The target was S-adenosylmethionine decarboxylase proenzyme.

Target sequence: MGIHIIAEFLGVSPEKISKVEKLREILDRVVAKSNLHVISSSFHQFEPYGVSAVYLLSESHLSIHTWPEHSYAALDIFTCGKNGPAFKAFKLLVEELQPKTVKKKVIRREFLERKSGN

Starting nanobody, numbered sequentially along the chain: QVQLQESGGGLVQPGGSLRLSCAASGFNFNEGSMSWVRQAPGEGREWVSSIFLREGIAFYADSVKGRFTIARDNVKNTLYLLMDSLKSDDTAVYYCAKPGPEPGRRGTFAYWGQGTQVTVSS

Backbone model:
């Protein structure tokens, strides 16, 4: 079973999300504190600002895309396990980025059939 | 059509103050955000400050925090940048800018003013 969190962060300080160097520091703390194992990561710096970042994790991925000109970030966190490190990583991202408003959707992903109300 | 026009730049001694203005039209001045961006000679553009126009929530680059204040007047549809304790490193062309209504190509604003020159020299 996996947990997939898709979220919109509105009202994030452009200072935190404009440059790869600052965002990498933030994301590295988040993945470390969430006990996520990073296989590799990739970052792209848009000019003059804006970042796309993807972490390939042992069990999944984490991605974030930023639009500092809108004070906005879009993120996607997928992890395996019931007590998702995804929820921990999400909470830590909210603490680090301090968005004014958060919109999120949580999707459970299973390859085994589960009982449903039909 | 969105139009932005900056004014208030000039020559000032270190430690001095200036107030930049940006007259805005062509959109609802209670929606979204606006920003100040500067560009020093031979340098790339540097984000300075942003404000959400409805709520008045403001953000500042570390290089200007505590010295610059962004403000808006929703009656006059005007964005301000109050600059105190100016340093030679603040010398630049200052632009006001607004993103479009939707996320577009990243790394740019949809609308820019013509810019106003600020020069800090002794």
């Amino acid at each position: 079973m996996g947990i997939h969190i898709i979220a919109e962060f509105l009202g994030v300080s452009p200072e935190k999300i404009s440059k790869v160097e600052k965002l990498r520091e933030i994301l590295d703390r988040v993945v470390a504190k969430s006990n996520l194992h990073v296989i590799s990561s990739s970052f792209h710096q848009f000019e003059p600002y804006g970042v796309s970042a993807v972490y390939l994790l042992s069990e999944s991925h984490l991605s974030i895309h930023t639009w500092p000109e809108h004070s906005y970030a879009a993120l996607d966190i997928f992890t395996c396990g019931k007590n998702g490190p995804a929820f921990k990583a999400f909470k830590l991202l909210v603490e680090e980025l301090q968005p004014k408003t958060v919109k999120k959707k949580v999707i459970r992903r299973e390859f085994l059939e589960r009982k449903s109300g039909n | 059509q969105v139009q932005l026009q900056e004014s208030g730049g000039g020559l000032v001694q270190p430690g001095g103050s200036l107030r930049l203005s940006c007259a805005a039209s062509g959109f609802n001045f209670n929606e979204g955000s606006m920003s100040w961006v500067r560009q020093a000679p031979g340098e790339g553009r540097e984000w300075v400050s942003s404000i959400f126009l409805r709520e008045g929530i403001a953000f500042y680059a570390d290089s200007v925090k505590g010295r610059f204040t962004i403000a808006r007047d929703n009656v006059k549809n005007t964005l301000y940048l109050l600059m105190d304790s100016l340093k030679s490193d603040d010398t630049a062309v200052y632009y006001c800018a607004k993103p479009g209504p939707e996320p577009g190509r990243r790394g740019t604003f949809a609308y820019w003013g013509q810019g106003t020159q600020v020069t800090v020299s002794s």

All structures and effects on binding described here were computed rather than measured.

## Design 1: positions 103 and 109

In the binder's CDR3, proline 103 was mutated to histidine and phenylalanine 109 to isoleucine. Pro103 had rested against target Trp67, and Phe109 against target Tyr49 and Glu69. Predicted affinity barely moved, and the starting nanobody remained the incumbent.

Neither new residue held a steady contact, while binder Trp112 gained one with target Pro48. That gain may have offset the losses, or the original contacts may have contributed little.

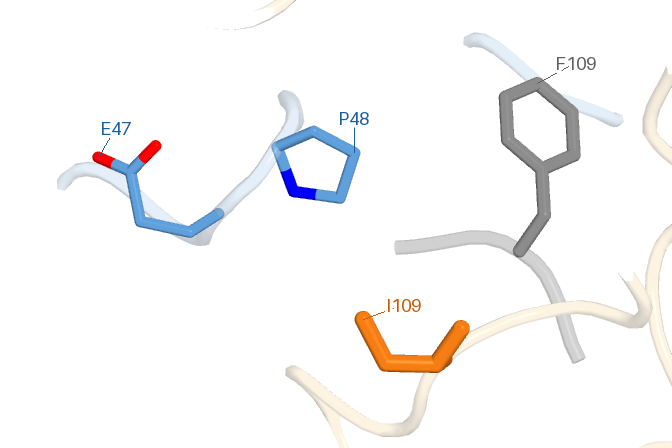
Phenylalanine 109 to isoleucine near target Glu47 and Pro48, with the old binder overlaid on the new pose (old side chain gray, new orange, target blue). Each close-up shows one of several predicted models, with close polar atoms joined by dashes; the text goes by what most predictions agree on, which may be fewer bonds.

## Design 2: positions 107 and 109

This design changed glycine 107 to valine and phenylalanine 109 to asparagine. Gly107 had only brushed the target's Phe46 to Tyr49 loop and Glu69, while Phe109 lay against Tyr49 and Glu69. Binding was predicted to stay about the same, and neither mutation was kept.

Val107 grazed target Phe46, and Asn109 had no steady partner. Elsewhere, binder Arg105 and Trp112 gained contacts as Phe52, Ile57 and Pro103 lost some, suggesting a shifted pose of similar quality.

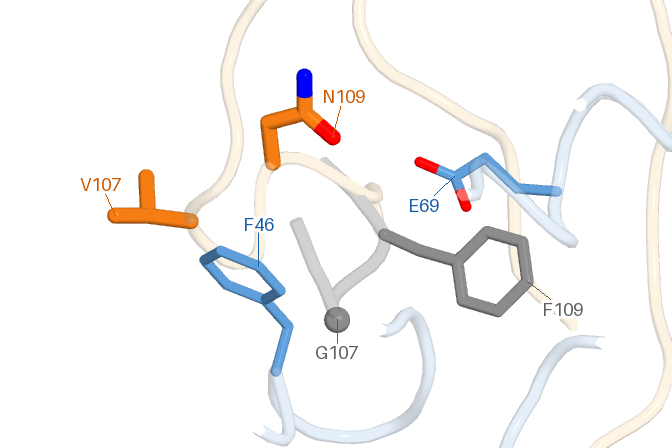
Glycine 107 to valine and phenylalanine 109 to asparagine near target Phe46 and Glu69, with the old binder overlaid on the new pose.

## Design 3: position 108

Mutating threonine 108 to isoleucine altered a CDR3 residue in marginal contact with target Glu69. Predicted affinity held level, so the incumbent stayed. Isoleucine touched Glu69 just as lightly, so its extra hydrophobic surface probably found little to cover.

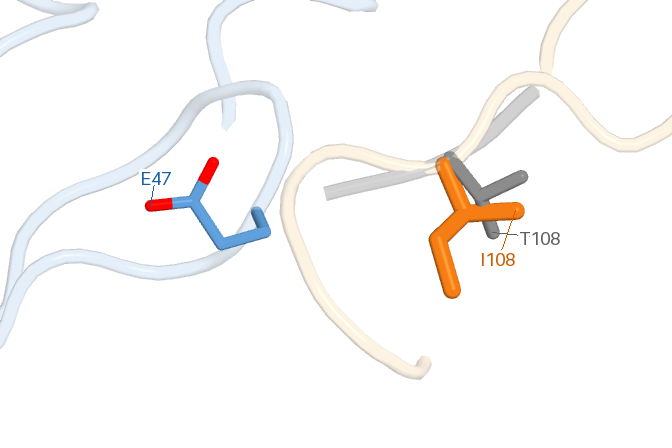
Threonine 108 to isoleucine, shown with target Glu47.

## Design 4: position 106

The mutation was arginine 106 to histidine. Arg106 had lain against target Phe46 and Trp67 and hydrogen-bonded to Ser52 and the Val51 backbone. No real change in binding was predicted, and arginine was retained.

His106 kept both aromatic neighbours, added target His65 and bonded to the Thr66 backbone. Binder Pro103 and Thr108 also gained contacts. One set of interactions apparently replaced another of similar worth.

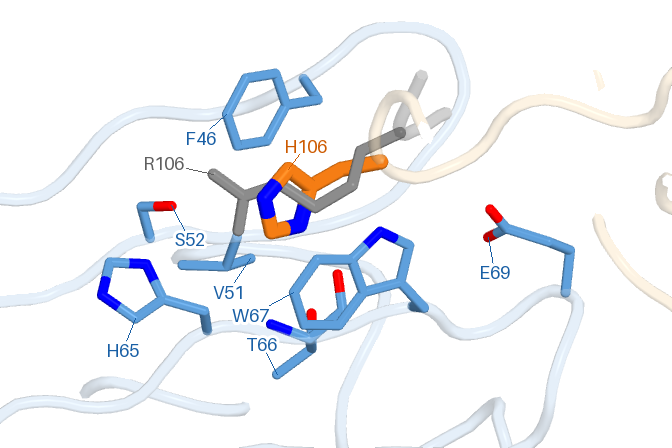
Arginine 106 to histidine among target Phe46, Ser52, His65, Thr66 and Trp67.

## Design 5: positions 33 and 57

Serine 33 to arginine in CDR1 was paired with isoleucine 57 to glutamate in CDR2. Ser33 had skimmed target Glu69, and Ile57 had leaned on target Lys100. The pair was predicted to impair binding and was dropped.

The complex could not be modelled with confidence, so contacts offered no explanation. Placing opposite charges near Glu69 and Lys100 was evidently not enough.

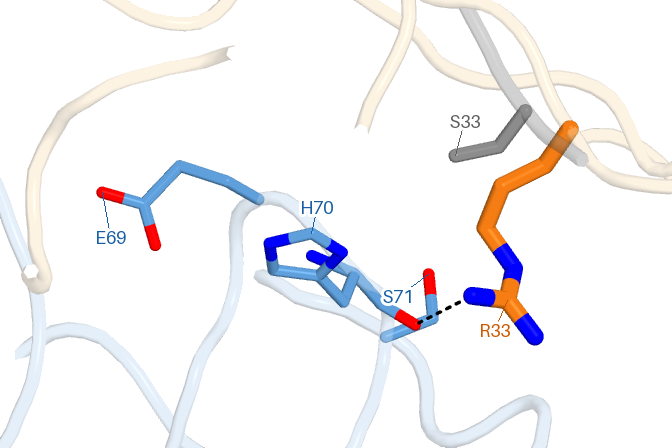
Serine 33 to arginine near target Glu69, His70 and Ser71.

## Design 6: positions 50 and 52

CDR2 received two mutations, serine 50 to threonine and phenylalanine 52 to arginine. Ser50 had scarcely reached target Pro14, while Phe52 covered target Gly11 and Ser71. Predicted affinity was essentially unchanged, leaving the incumbent in place.

Arg52 hydrogen-bonded to the backbone of target His70, and binder Asp62 gained a backbone hydrogen bond to target Glu15. These polar contacts may have compensated for the lost ring.

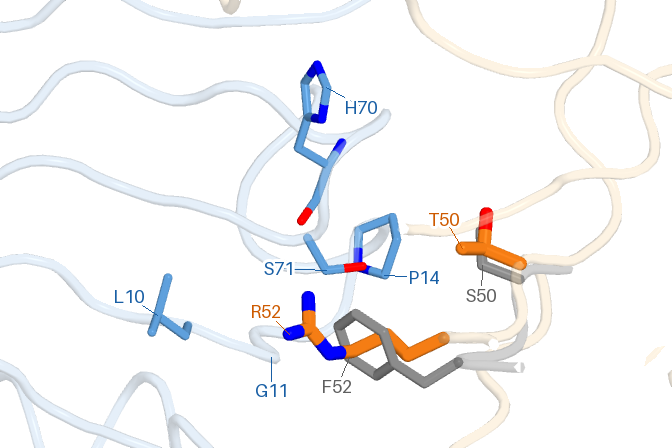
Phenylalanine 52 to arginine and serine 50 to threonine near target Gly11, Pro14, His70 and Ser71.

## Design 7: positions 33 and 106

This design combined serine 33 to valine with arginine 106 to proline. Ser33 had made glancing contact with target Glu69, whereas Arg106 engaged target Phe46, Trp67, Val51 and Ser52. Predicted affinity rose sharply, and the design became the incumbent, carrying both mutations forward.

Val33 settled against target His70. Pro106 gave up arginine's hydrogen bonds but stayed against Phe46 and Trp67. Proline sits well on aromatic rings and restricts the backbone, so it may have held CDR3 in a favorable shape. Neither mutation was tested alone, so the credit could not be divided.

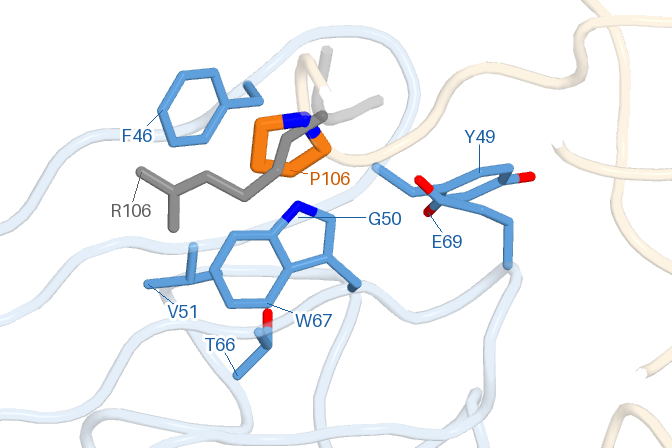
Arginine 106 to proline among target Phe46, Tyr49, Trp67 and Glu69.

## Design 8: positions 52 and 99

Phenylalanine 52 to histidine came with proline 99 to asparagine. Phe52 had contacted target Leu10, Gly11 and Ser71, and Pro99 had sat on the target's helical Glu69 and His70. Together they were predicted to diminish binding greatly, and both were discarded.

No reliable pose emerged. Making two nonpolar contact residues more polar may have been costly, but the cause remained uncertain.

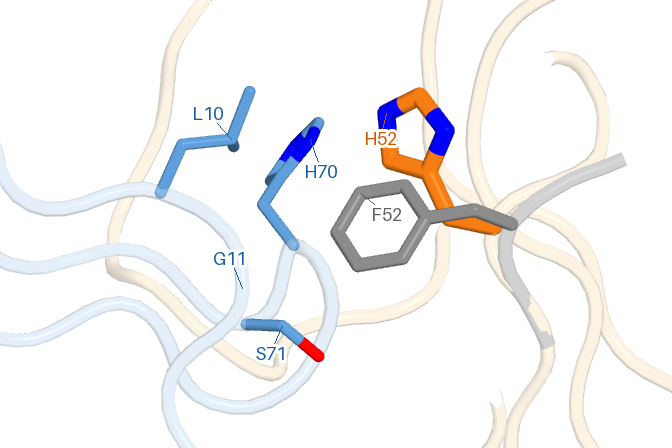
Phenylalanine 52 to histidine near target Leu10, Gly11, His70 and Ser71, with the variant overlaid on the earlier pose.

## Design 9: positions 59 and 107

The mutations were phenylalanine 59 to tyrosine and glycine 107 to phenylalanine. Phe59 had spanned target Gly11 through Pro14, and in this incumbent the Gly107 backbone hydrogen-bonded to target Glu69 and the Tyr49 backbone. Predicted affinity fell steeply, and the incumbent stood.

The binder could not be placed confidently. A bulky ring at 107 might have prevented the close backbone approach, though the added hydroxyl at 59 could also have contributed.

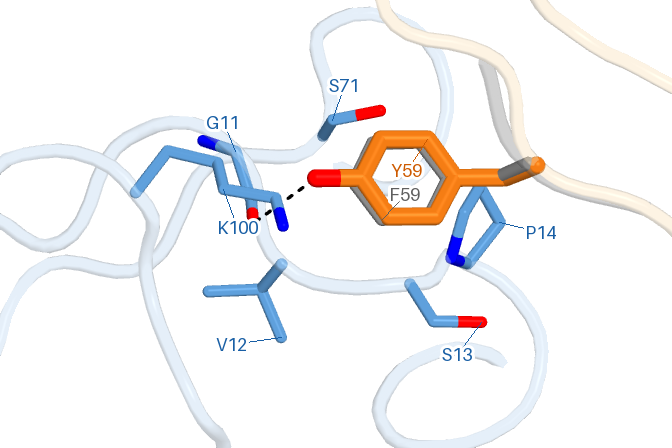
Phenylalanine 59 to tyrosine beside target Gly11 through Pro14, Ser71 and Lys100.

## Design 10: positions 100 and 108

In CDR3, glycine 100 was changed to serine and threonine 108 to lysine. The old residues had lightly touched target His70 and Glu69, respectively. The combination was predicted to impair binding and was not kept.

Each new residue made a backbone hydrogen bond to that same neighbour. These added contacts did not explain the decline.

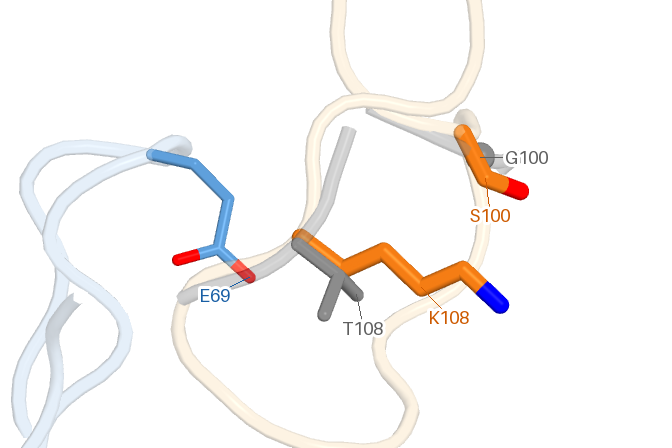
Threonine 108 to lysine and glycine 100 to serine near target Glu69.

## Design 11: position 50

A single mutation, serine 50 to valine, changed a residue just within reach of target Pro14. Predicted affinity fell, so serine stayed.

Val50 made fuller contact with Pro14, but binder Val33 lost its hold on target His70. The larger nonpolar group may have nudged the binder away from a more useful contact.

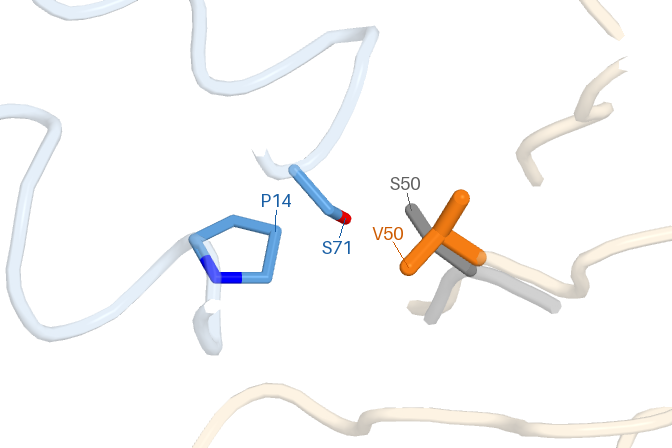
Serine 50 to valine near target Pro14 and Ser71.

## Design 12: position 52

Mutating phenylalanine 52 to methionine replaced the ring that had lain against target Leu10, Gly11 and Ser71. This was predicted to improve binding, and the design became the incumbent.

Met52 kept steady contact only with Gly11, so the contacts alone did not account for the gain. A flexible, unbranched side chain may have fitted this surface with less strain.

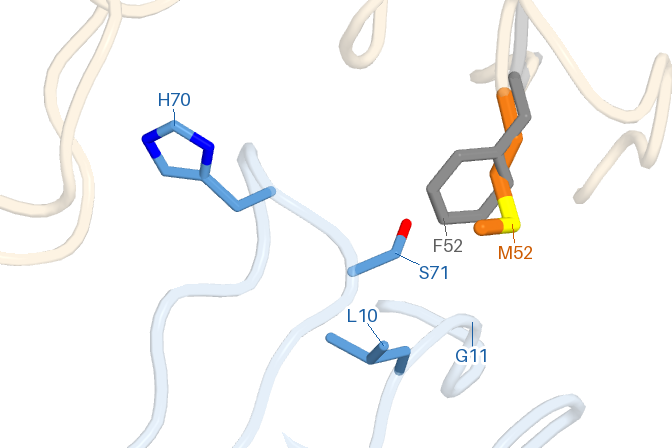
Phenylalanine 52 to methionine near target Leu10, Gly11, His70 and Ser71.

## Design 13: positions 99 and 106

Proline 99 to asparagine was combined with proline 106 to isoleucine. Pro99 had rested on target Glu69 and His70, and Pro106 on target Phe46 and Trp67. A large fall in predicted affinity followed, and both prolines were retained.

The replacements preserved those contacts. Asn99 even added a hydrogen bond to His70, and Ile106 reached target Gly50 and His65. However, binder Arg105 let go of target Phe46 and Glu47. Loop shape and rigidity may have mattered more than extra contacts, although neither proline's role was isolated.

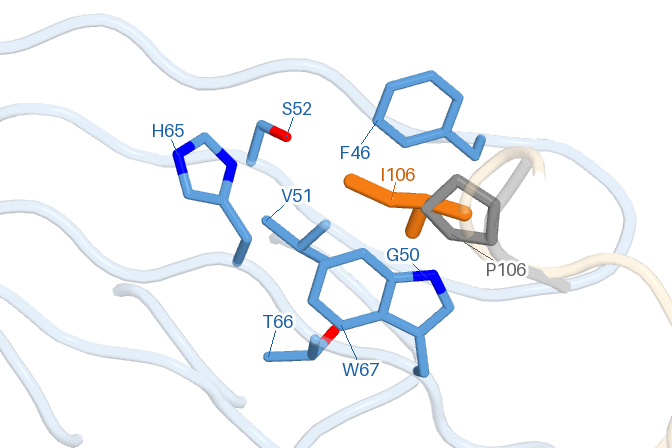
Proline 106 to isoleucine among target Phe46, Gly50, His65 and Trp67.

## Design 14: position 33

This design changed valine 33 to asparagine, at the CDR1 contact with target His70. Predicted binding was comparable, and valine remained.

Asn33 stayed against His70 and hydrogen-bonded to its backbone and to target Ser71, while binder Arg45 lost a backbone bond to target Tyr49. That loss, or the cost of stripping water from an amide, may have cancelled the gains.

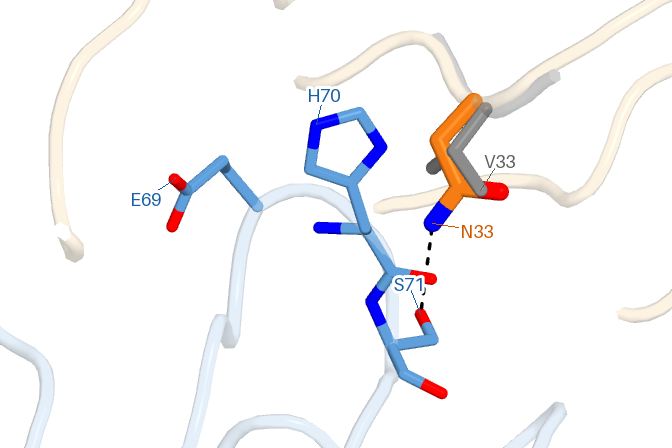
Valine 33 to asparagine beside target Glu69, His70 and Ser71.

## Design 15: position 107

Glycine 107 to leucine was tested alone. The glycine's backbone had bonded to target Tyr49 and Glu69. The mutation was predicted to impair binding severely and was rejected.

Leu107 made no lasting contact, and binder Pro106 came away from target Phe46 and Trp67. Binder Arg105 exchanged its bond to target Glu47 for contacts with Thr66 and Trp67. This loop arrangement probably left no room for a side chain at 107. Valine had been tolerated in design 2, but those backbone bonds had not yet formed.

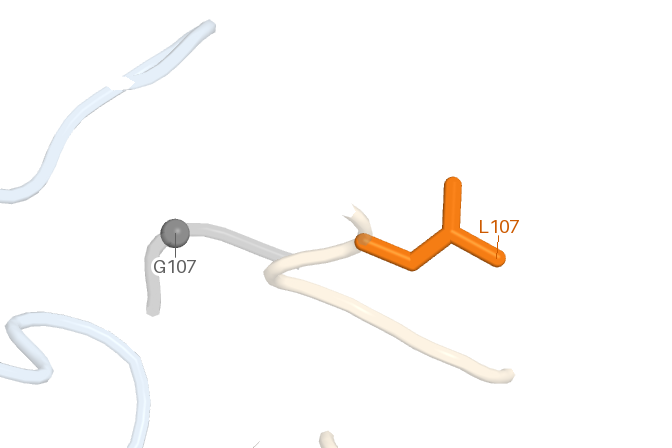
Glycine 107 to leucine, with the old binder overlaid on the new pose and no target residue near enough to draw.

## Design 16: positions 52 and 105

Methionine 52 to threonine accompanied arginine 105 to valine. Met52 had touched target Gly11, while Arg105 lay along target Phe46 and bonded to the Glu47 backbone. Predicted affinity fell, and neither mutation was carried forward.

Thr52 had no steady partner, and Val105 only grazed target Phe46, Trp67 and Glu69. Both side chains were probably too short, and valine could not supply arginine's hydrogen bond.

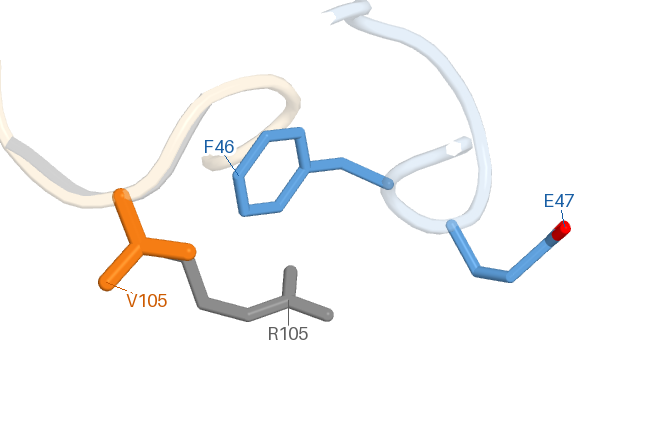
Arginine 105 to valine near target Phe46 and Glu47.

## Design 17: positions 106 and 107

Adjacent residues were mutated, proline 106 to lysine and glycine 107 to glutamate. Pro106 had met target Phe46 and Trp67, and Gly107 had bonded to target Tyr49 and Glu69. The pair was predicted to diminish binding markedly, so the incumbent held.

Both positions lost steady contact, and binder Gly104 and Arg105 lost hydrogen bonds. Binder Thr108 met Tyr49 and Glu69 instead. The long, charged side chains likely disrupted the close fit of the proline-glycine segment.

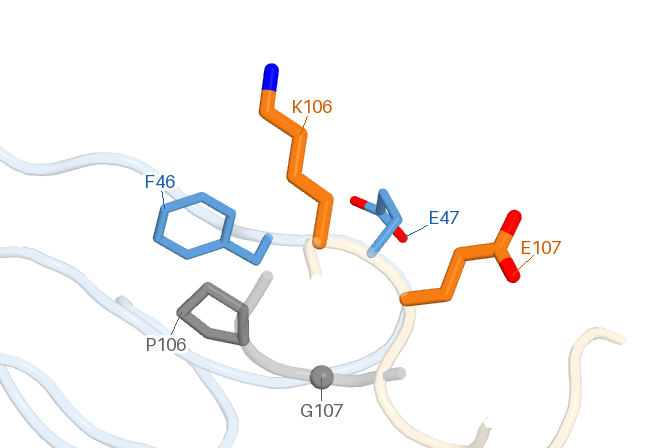
Proline 106 to lysine and glycine 107 to glutamate near target Phe46 and Glu47, with the old binder overlaid on the new pose.

## Design 18: positions 57 and 103

Isoleucine 57 to tryptophan was paired with proline 103 to leucine. Ile57 had contacted target Lys100, and Pro103 target Trp67. The mutations were predicted to boost binding, and this design took over as the incumbent.

Trp57 stayed on Lys100, which binder Phe59 now reached too. Leu103 spread across target Trp67, His70 and Tyr72. An indole can cover lysine's aliphatic stem and leucine suits aromatic surfaces, so broader nonpolar contact at either site could have explained the gain.

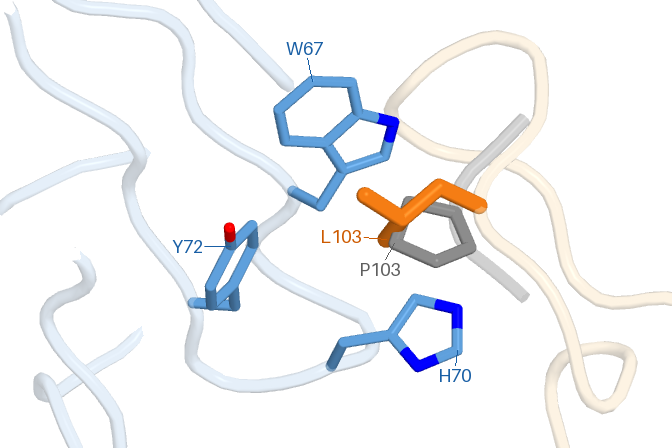
Proline 103 to leucine beside target Trp67, His70 and Tyr72.

## Design 19: positions 59 and 105

The mutations were phenylalanine 59 to serine and arginine 105 to asparagine. Phe59 had covered target Gly11 through Pro14 and Lys100, and Arg105 had engaged target Phe46 and Glu47. Predicted affinity fell, and both were set aside.

Ser59 retained only target Ser13, while Asn105 merely brushed target Trp67 and Glu69. Lost coverage at one or both sites was the likely cause.

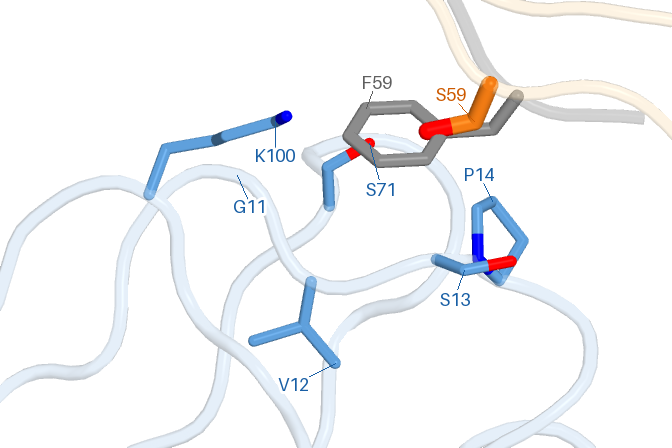
Phenylalanine 59 to serine beside target Gly11 through Pro14, Ser71 and Lys100.

## The best design

Design 18 ranked best, with a confidently modelled interface and predicted affinity far above that of the starting nanobody. It carried serine 33 to valine, phenylalanine 52 to methionine, isoleucine 57 to tryptophan, proline 103 to leucine and arginine 106 to proline.

Final sequence: QVQLQESGGGLVQPGGSLRLSCAASGFNFNEGVMSWVRQAPGEGREWVSSIMLREGWAFYADSVKGRFTIARDNVKNTLYLLMDSLKSDDTAVYYCAKPGPELGRPGTFAYWGQGTQVTVSS

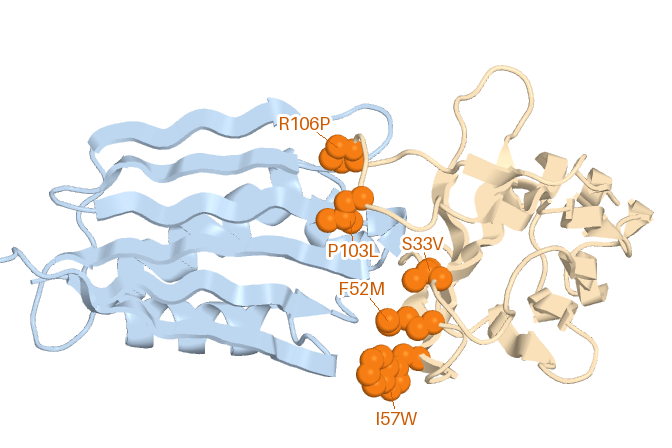
The whole final complex, with the target pale blue, the binder pale orange and side chains that differ from the start as orange spheres.

## What the predictions favored

The predictions favored a CDR3 fitted closely to the target's aromatic residues. Binder Pro106 lay on target Phe46 and Trp67, Gly107 offered its backbone to target Tyr49 and Glu69, and the long Arg105 reached target Phe46 and Glu47. Binder Pro99 and Leu103 supplied nonpolar contact around target His70, where valine or asparagine at binder position 33 served about equally.

In CDR2, the preferred residues were a small serine at 50, a flexible methionine at 52, and aromatics at 57 and 59 covering target Lys100 and Gly11 through Pro14. The binder's framework Trp47 also contacted target Pro14, Glu15 and Tyr49, but was never varied.

The predictions argued most clearly against a side chain at 107 once its backbone was engaged. They also disfavored valine at 50 and, on the evidence of paired mutations, replacing Pro99 or Pro106 or shortening residues 52, 59 and 105. Extra hydrogen bonds alone were a poor guide to predicted affinity.